Client: The target is 4a-hydroxytetrahydrobiopterin dehydratase from Chloroflexota: MHSLWKQSCDRLNRKSIPMSEEELVDIAKLLPTWRIECFENARTIRKVFNFDSSIIASLFVQKLSDIQDEENHHAKITIDGKKVDVIWWTHLFNNLHRNDFVMAAKTDFLYLGIPGRA

The starting antibody Fv is: VH: EVQLVESGGGLVKPGGSLRLSCAASGFTFSSYWMHWVRQTPEKRLEWVATIDQDGSEKYFPDSVKGRFTISRDNAKNSLYLQMNSLRAEDTAVYYCARGGGEDGHGSTRGMDVWGQGTTVTVSS VL: DIVMTQTPLSLSVTPGQPASISCKSSQRLKNRFRITVYNWYLQKPGQSPQLLIYYDKFRASGVPDRFSGSGSGTDFTLKISRVEAEDVGVYYCMQLTPYLITFGGGTKVEIK

Folding the sequences together gives this model.
Amino acid sequence: MHSLWKQSCDRLNRKSIPMSEEELVDIAKLLPTWRIECFENARTIRKVFNFDSSIIASLFVQKLSDIQDEENHHAKITIDGKKVDVIWWTHLFNNLHRNDFVMAAKTDFLYLGIPGRA
Amino acid sequence: EVQLVESGGGLVKPGGSLRLSCAASGFTFSSYWMHWVRQTPEKRLEWVATIDQDGSEKYFPDSVKGRFTISRDNAKNSLYLQMNSLRAEDTAVYYCARGGGEDGHGSTRGMDVWGQGTTVTVSS
Amino acid sequence: DIVMTQTPLSLSVTPGQPASISCKSSQRLKNRFRITVYNWYLQKPGQSPQLLIYYDKFRASGVPDRFSGSGSGTDFTLKISRVEAEDVGVYYCMQLTPYLITFGGGTKVEIK
């Protein structure tokens, strides 16, 4: 596993800019299981996670909420039974920032450690 | 059938050194993270060291960092703890313990198999 | 550094009655990639510690369903719904991340 999940999100302000297309291509190679797609007029990255039970899916969301609050960066998260759909983007830009890939990597790392992932 | 057997404990003077060994059997040793945990005379449990499957990641608490090293020999199914600059507070029963295996990073599954322990006494 | 506080320090229980052990961390571990999980161990007299609960609430193999773990953040609880004679010993909580493992001070459980 690469070290992106070990990093922290940058604090954003009015001078922050979205990723260049070259930067996006390079960082996306680190997370090949995440899909880049448009959601509600924003460019986002998205992944669906599968679990053995809804109880385990809820535990995943609980731990992910702790990570989101610590990094002060929040996804759209949908629980559908044994599946969790996670969408990252940066609302300031309606686009992707490096932070979204840092958080996606942390999401993947959480999934690898949780008992009962599908 | 899964077993861990520690050895190498004994009496040593402060400032001395000691090397502990742990022989593993009944499982694929190279697939598991391994730990050393000690139990003080006051019955407190203290984590001492962690090593991943191939020894590329090693972790220690501040209390032993720089004095203790952890290593493994996967061909011999053996785990080692080298203890240097020993202090009275290092007196304890030392356990090796099996951590997480193939399906995740190794620290989140806990320590599901423990050895019987080997006693280290650091005294003048 | 994290301090893990267990309460009570000891517990004397009539057989068949419930027991509850609390484990509190002095603070959440500072996050570089934070996944903090809790385990529970039992050390029976004369034995090595054995895993009861891992990843907050999952029972280890062979652990009866009278044992359950719960909690979030810095506060975790082990419950025994009906204490049996074989449950005597010292219970330890453990908080872990990939980088740091901290045990609680232990709770001695005895039969009244």

What is the site like?

Consultant: It is largely helical, with hydrophobic Trp5, Ile56, Leu59, Phe109 and Leu110 among charged Lys6, Lys63 and Glu70, plus a loop carrying Pro115 and Arg117. Target residues have no prefix; H: and L: mark the binder's heavy and light chains, each numbered sequentially. All structures and outcomes here are computed, not measured.

Client: H:Arg109 hydrogen-bonds to the Gly113 backbone and touches Pro115; L:Tyr55 contacts Leu59, Ile114 and Pro115. Is binding preserved in the H:Arg109→Gln/L:Tyr55→Leu variant?

Consultant: No, predicted binding is greatly reduced, and no reliable pose emerges. Both shorter side chains may lose hold of the target loop.

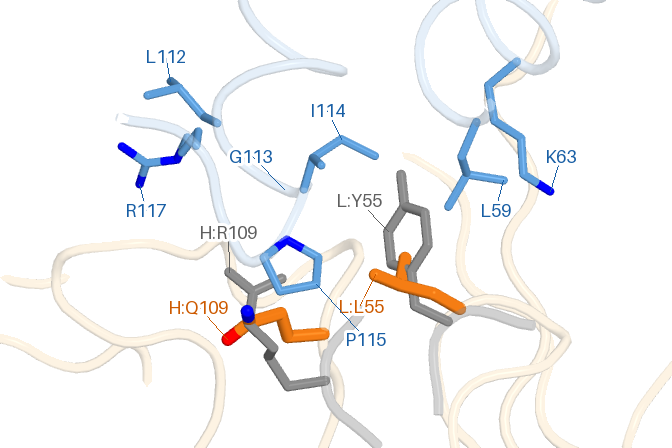
H:Arg109→Gln/L:Tyr55→Leu near Leu59, Gly113 and Pro115, with old side chains gray, new ones orange and target residues blue. Only one of the repeated predictions is pictured each time, with dashes for its possible hydrogen bonds; only those that persist from model to model count as bonds in the text.

Client: H:Thr108 hydrogen-bonds to the Gly113 backbone; L:Phe33 touches Trp5, Lys6 and Phe109. Can H:Thr108→His/L:Phe33→Ile be regarded as beneficial?

Consultant: No, it is predicted to be inconsequential. Histidine meets Phe109 and Gly113, and isoleucine Trp5 and Lys106, perhaps offsetting contacts lost by H:Asp103 and H:His105.

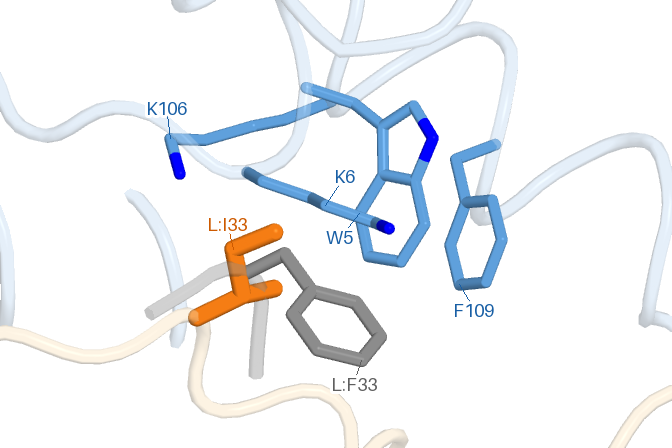
L:Phe33→Ile beside Trp5, Lys106 and Phe109.

Client: H:Gly104 grazes Leu112 and Arg117; L:Asp56 forms a salt bridge with Lys63. Would H:Gly104→Tyr/L:Asp56→Trp leave binding unaffected?

Consultant: No, modelled binding drops sharply. The pose is uncertain, but tryptophan cannot keep the salt bridge, and either ring may crowd the interface.

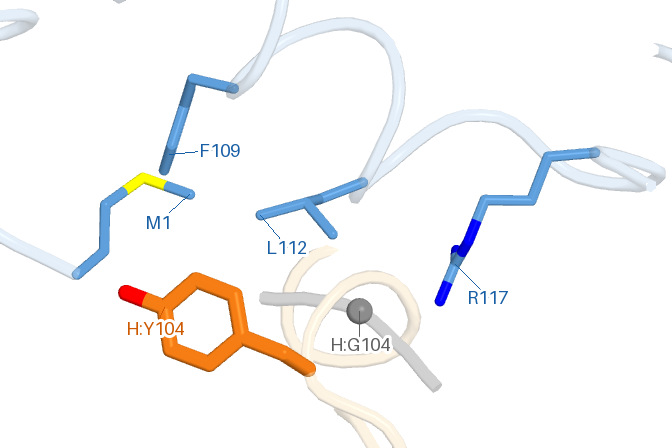
H:Gly104→Tyr laid onto the earlier pose, near Leu112 and Arg117.

Client: L:Arg32 only brushes Lys106, while H:Arg109 holds Gly113. Is binding lower or higher after H:Arg109→Trp/L:Arg32→Lys?

Consultant: Lower, in the prediction, with no dependable pose. Lysine keeps the charge, so losing the heavy-chain arginine seems the likelier cause.

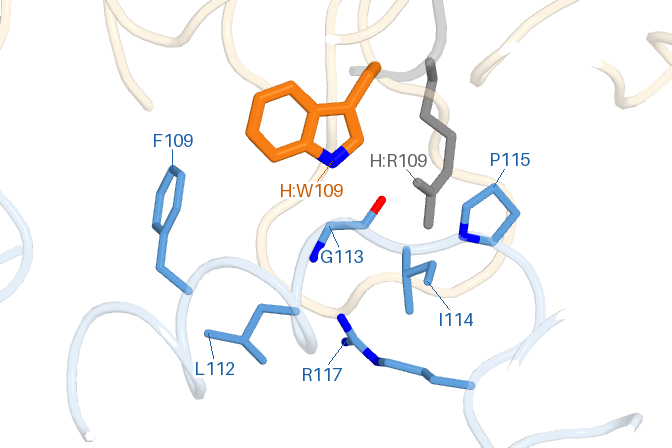
H:Arg109→Trp near Gly113 and Pro115.

Client: L:Arg34 skims Ile67. Does binding survive changing it along with that Gly113 contact, in H:Arg109→Ser/L:Arg34→Glu?

Consultant: No, computed binding is much reduced, and the placement is unclear. Serine probably cannot reach Gly113, and glutamate may repel Glu70.

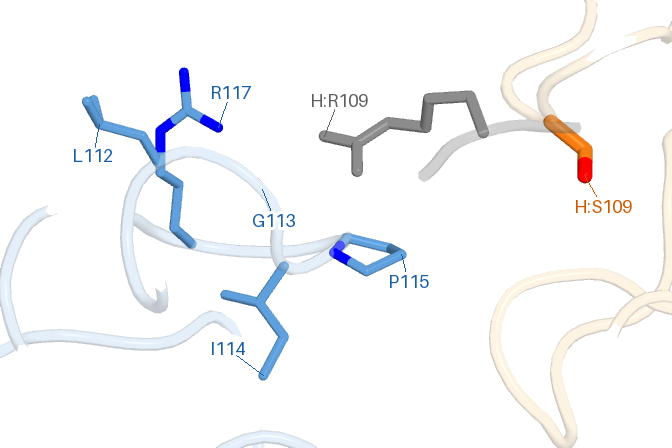
H:Arg109→Ser laid onto the earlier pose, near Gly113 and Pro115.

Client: H:His105 rests against Phe109, and L:Ile35 against Phe109 and Leu110. Does H:His105→Tyr/L:Ile35→Leu benefit engagement?

Consultant: Yes, it is predicted to be beneficial, and replaces the start as the current lead. Both keep their contacts, while tyrosine adds Leu112 and leucine adds Lys63, suggesting fuller packing.

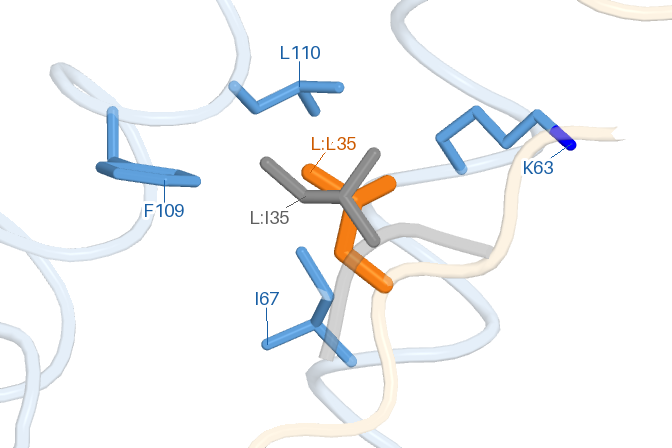
L:Ile35→Leu among Lys63, Phe109 and Leu110.

Client: H:Tyr105 now touches Phe109 and Leu112; the L:Asn31 backbone hydrogen-bonds to Glu70. Would H:Tyr105→His/L:Asn31→Gly leave binding unaffected?

Consultant: No, predicted binding rises, making this the current lead. Histidine keeps only Phe109 and glycine merely grazes Ser8, so the contacts do not explain the gain.

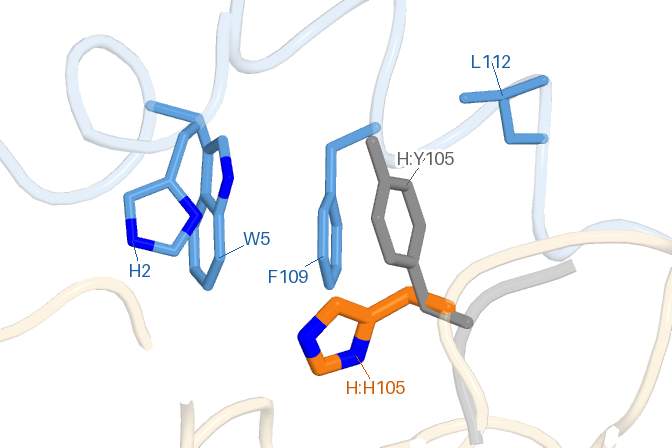
H:Tyr105→His beside Phe109 and Leu112.

Client: L:Phe33 now contacts Trp5, Ile67, Lys106 and Phe109; L:Leu35 contacts Lys63, Phe109 and Leu110. Is binding lower or higher after L:Phe33→Gly/L:Leu35→Ile?

Consultant: Far lower, as modelled. Glycine makes a backbone hydrogen bond to Glu71, isoleucine trades Lys63 for Ile67, and L:Arg34 loses a salt bridge with Glu70. Removing the ring probably leaves a hydrophobic gap.

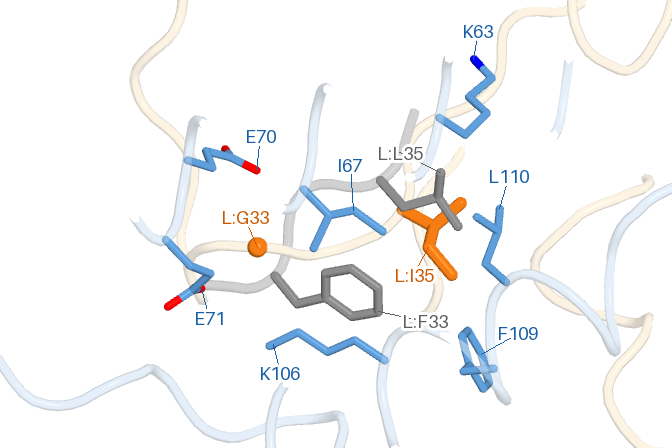
L:Phe33→Gly/L:Leu35→Ile near Ile67, Glu71 and Phe109.

Client: L:Asp56 pairs with Lys63, and L:Tyr99 leans on Trp5. Is binding preserved with L:Asp56→Tyr/L:Tyr99→Asn?

Consultant: No, it is predicted to fall steeply, leaving no trustworthy pose. Giving up both a charge pair and aromatic packing is a plausible cause.

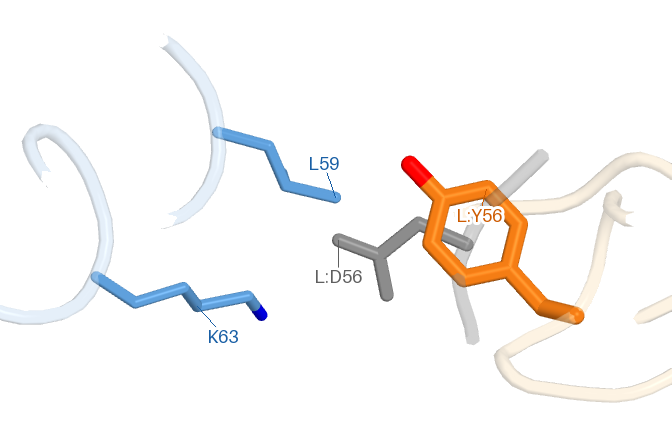
L:Asp56→Tyr beside Leu59 and Lys63.

Client: The L:Thr36 backbone hydrogen-bonds to Lys63, and H:Arg109 still meets Gly113 and Pro115. Can H:Arg109→Tyr/L:Thr36→Val be considered beneficial?

Consultant: No, it is computed to be strongly detrimental. The geometry is unresolved, but a rigid tyrosine may be unable to mimic arginine's flexible reach.

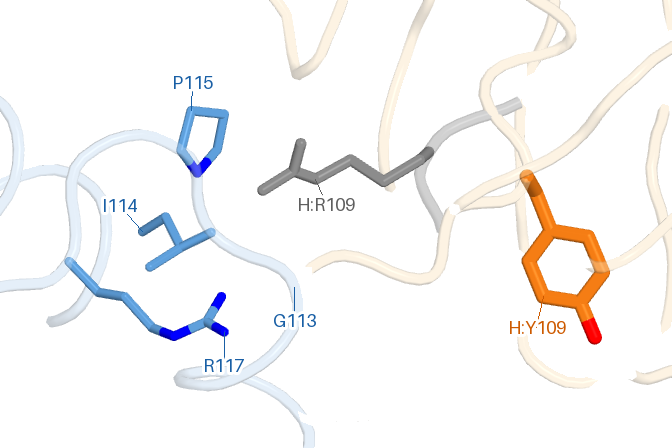
H:Arg109→Tyr laid onto the earlier pose, near Gly113 and Pro115.

Client: H:Glu57 forms a salt bridge with Lys6, and H:His105 touches Phe109. Is it true that H:Glu57→Ala/H:His105→Ile would leave binding unaffected?

Consultant: No, binding is expected to drop. Isoleucine retains Phe109, but alanine makes no lasting contact, H:Asp103 loses its backbone hydrogen bond to Arg117, and H:Thr108 leaves Phe109. The lost polar links may be responsible.

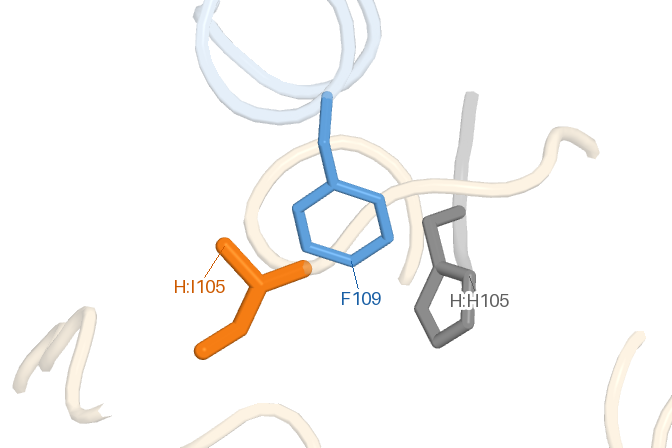
H:His105→Ile beside Phe109, with the old binder laid onto the new pose.

Client: H:Thr108 lies against Phe109, and L:Phe58 covers Ile56, Leu59 and Pro115. Is binding lower or higher after H:Thr108→Met/L:Phe58→Leu?

Consultant: Neither; the prediction is essentially the same, so the current lead stays. Both replacements keep those contacts, suggesting that the Ile56 patch accepts a hydrophobic side chain without a ring.

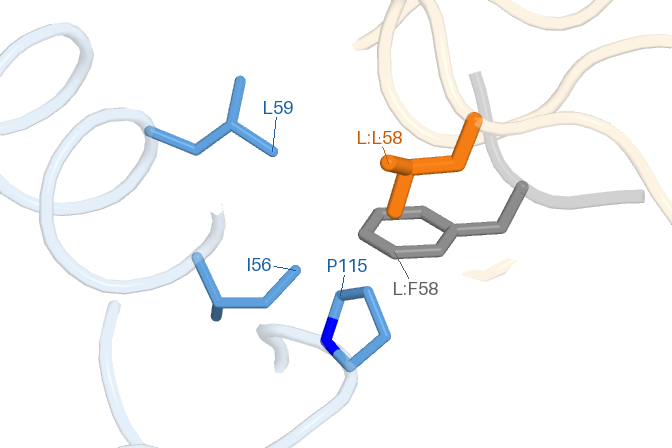
L:Phe58→Leu against Ile56, Leu59 and Pro115.

Client: With H:His105 on Phe109 and H:Arg109 on Gly113 and Pro115, is binding preserved after H:His105→Phe/H:Arg109→Met?

Consultant: No, modelled binding is reduced. Phenylalanine scarcely reaches Phe109, and methionine finds no stable partner. Neither side chain donates hydrogen bonds, which may matter beside exposed target backbone.

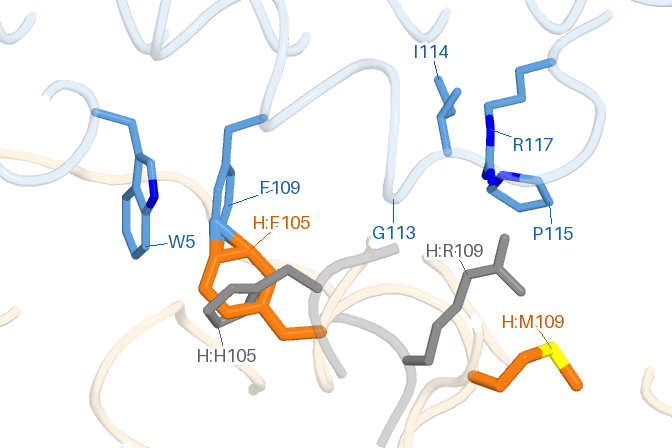
H:His105→Phe/H:Arg109→Met near Phe109, Gly113 and Pro115.

Client: Returning to the residues bonded to Gly113 and Lys63, is H:Arg109→Trp/L:Thr36→Val beneficial?

Consultant: No, it is predicted to be very detrimental. Valine keeps the backbone bond to Lys63, while tryptophan meets Phe109 and Gly113 without a hydrogen bond. H:His105 and H:Thr108 lose Phe109, perhaps displaced by its bulk, and L:Arg34 loses its Glu70 salt bridge.

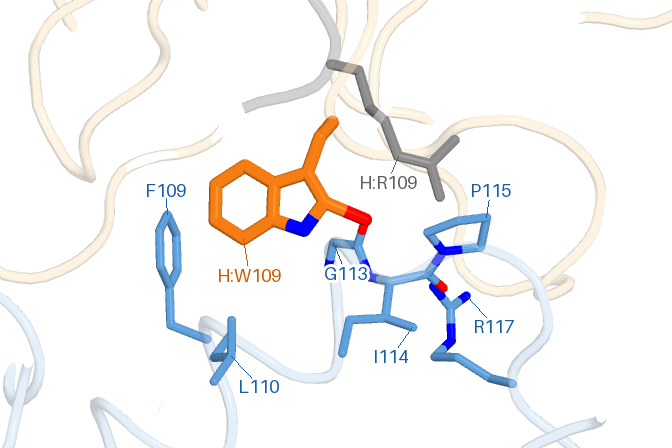
H:Arg109→Trp beside Phe109 and Gly113.

Client: H:Gly104 lightly brushes Leu112 and Arg117, near the H:Arg109 bond to Gly113. Would H:Gly104→Pro/H:Arg109→Leu leave binding unchanged?

Consultant: No, computed binding drops heavily. Proline settles against Leu112, but leucine makes no persistent contact and H:Asp103 loses its bond to Arg117. The added packing apparently cannot repay the lost hydrogen bonding.

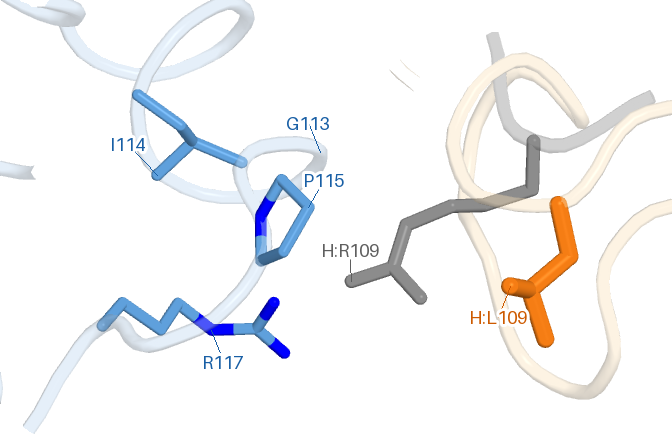
H:Arg109→Leu near Gly113, Pro115 and Arg117.

Client: H:Arg109→Asn/L:Asp56→Glu alters the partners of Gly113 and Lys63. Is binding lower or higher?

Consultant: Much lower, by prediction, with no settled pose. Asparagine may be too short, or glutamate too long despite keeping the charge.

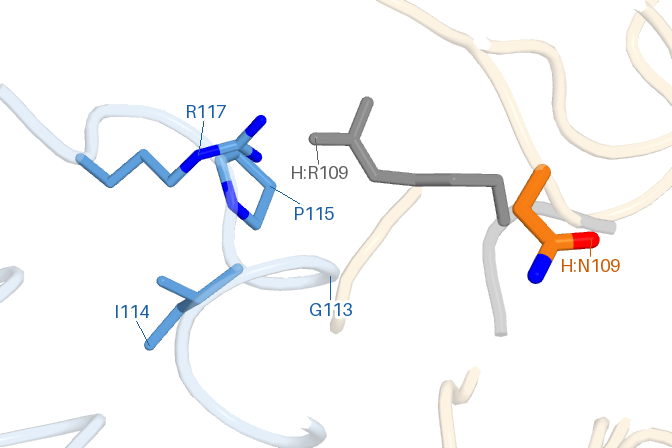
H:Arg109→Asn laid onto the earlier pose, near Gly113 and Pro115.

Client: H:Gly106 and H:Ser107 make no consistent target contact. Is binding preserved in the H:Gly106→Pro/H:Ser107→Leu variant?

Consultant: Preserved and improved, the predictions say, so it becomes the current lead. Both new side chains press against Phe109, H:His105 gains hydrogen bonds to the Phe109 and Gly113 backbones, and H:Asp103 exchanges its backbone bond to Arg117 for a salt bridge. Proline may stiffen the loop while leucine buries more surface, though their effects cannot be separated.

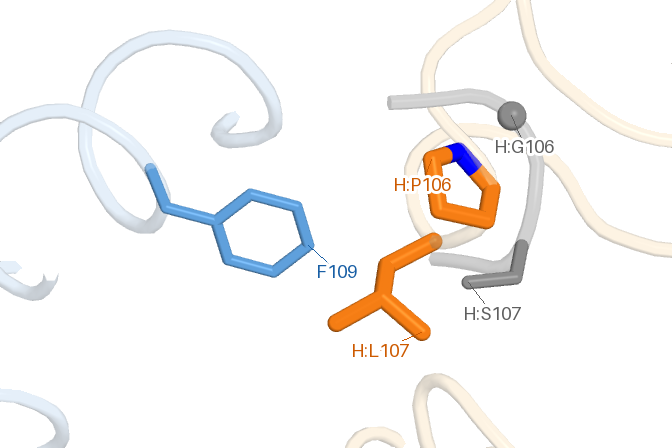
H:Gly106→Pro/H:Ser107→Leu beside Phe109.

Client: Which design ranks best overall?

Consultant: That one, with predicted binding far better than the start. It carries H:Gly106→Pro/H:Ser107→Leu/L:Asn31→Gly/L:Ile35→Leu: VH: EVQLVESGGGLVKPGGSLRLSCAASGFTFSSYWMHWVRQTPEKRLEWVATIDQDGSEKYFPDSVKGRFTISRDNAKNSLYLQMNSLRAEDTAVYYCARGGGEDGHPLTRGMDVWGQGTTVTVSS VL: DIVMTQTPLSLSVTPGQPASISCKSSQRLKGRFRLTVYNWYLQKPGQSPQLLIYYDKFRASGVPDRFSGSGSGTDFTLKISRVEAEDVGVYYCMQLTPYLITFGGGTKVEIK

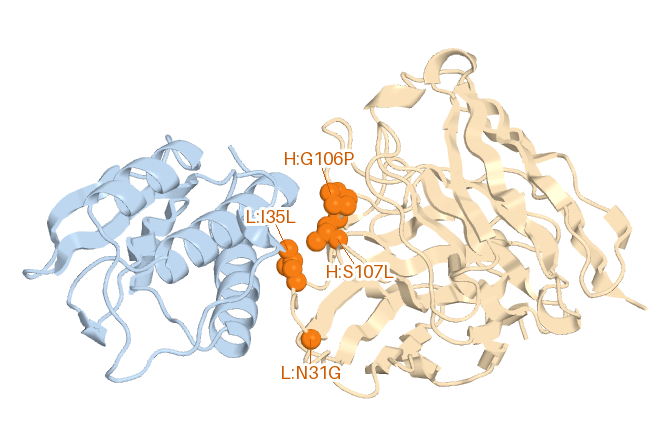
The final complex, with the target pale blue, the binder pale orange and side chains that differ from the start as orange spheres.

Client: What does this target want from a binder?

Consultant: The predictions favor hydrophobic cover around Phe109, supplied by H:Pro106, H:Leu107, L:Phe33, L:Leu35 and L:Pro98. A second patch, around Leu59 and Pro115, takes L:Tyr54, L:Tyr55 and either phenylalanine or leucine at L:58. Around these patches they favor complementary charges: L:Asp56 for Lys63, H:Glu57 for Lys6, H:Asp103 for Arg117 and L:Arg34 for Glu70. H:His105 and H:Thr108 offer hydrogen bonds to the target backbone, although H:108 seems tolerant.

They also favor keeping H:Arg109, since every variant replacing it ranks lower. That remains an inference, because it never changes alone and is not among the final model's main contacts. With the same caution about paired replacements, the predictions argue against disturbing the salt bridges or stripping L:33 of its hydrophobic side chain.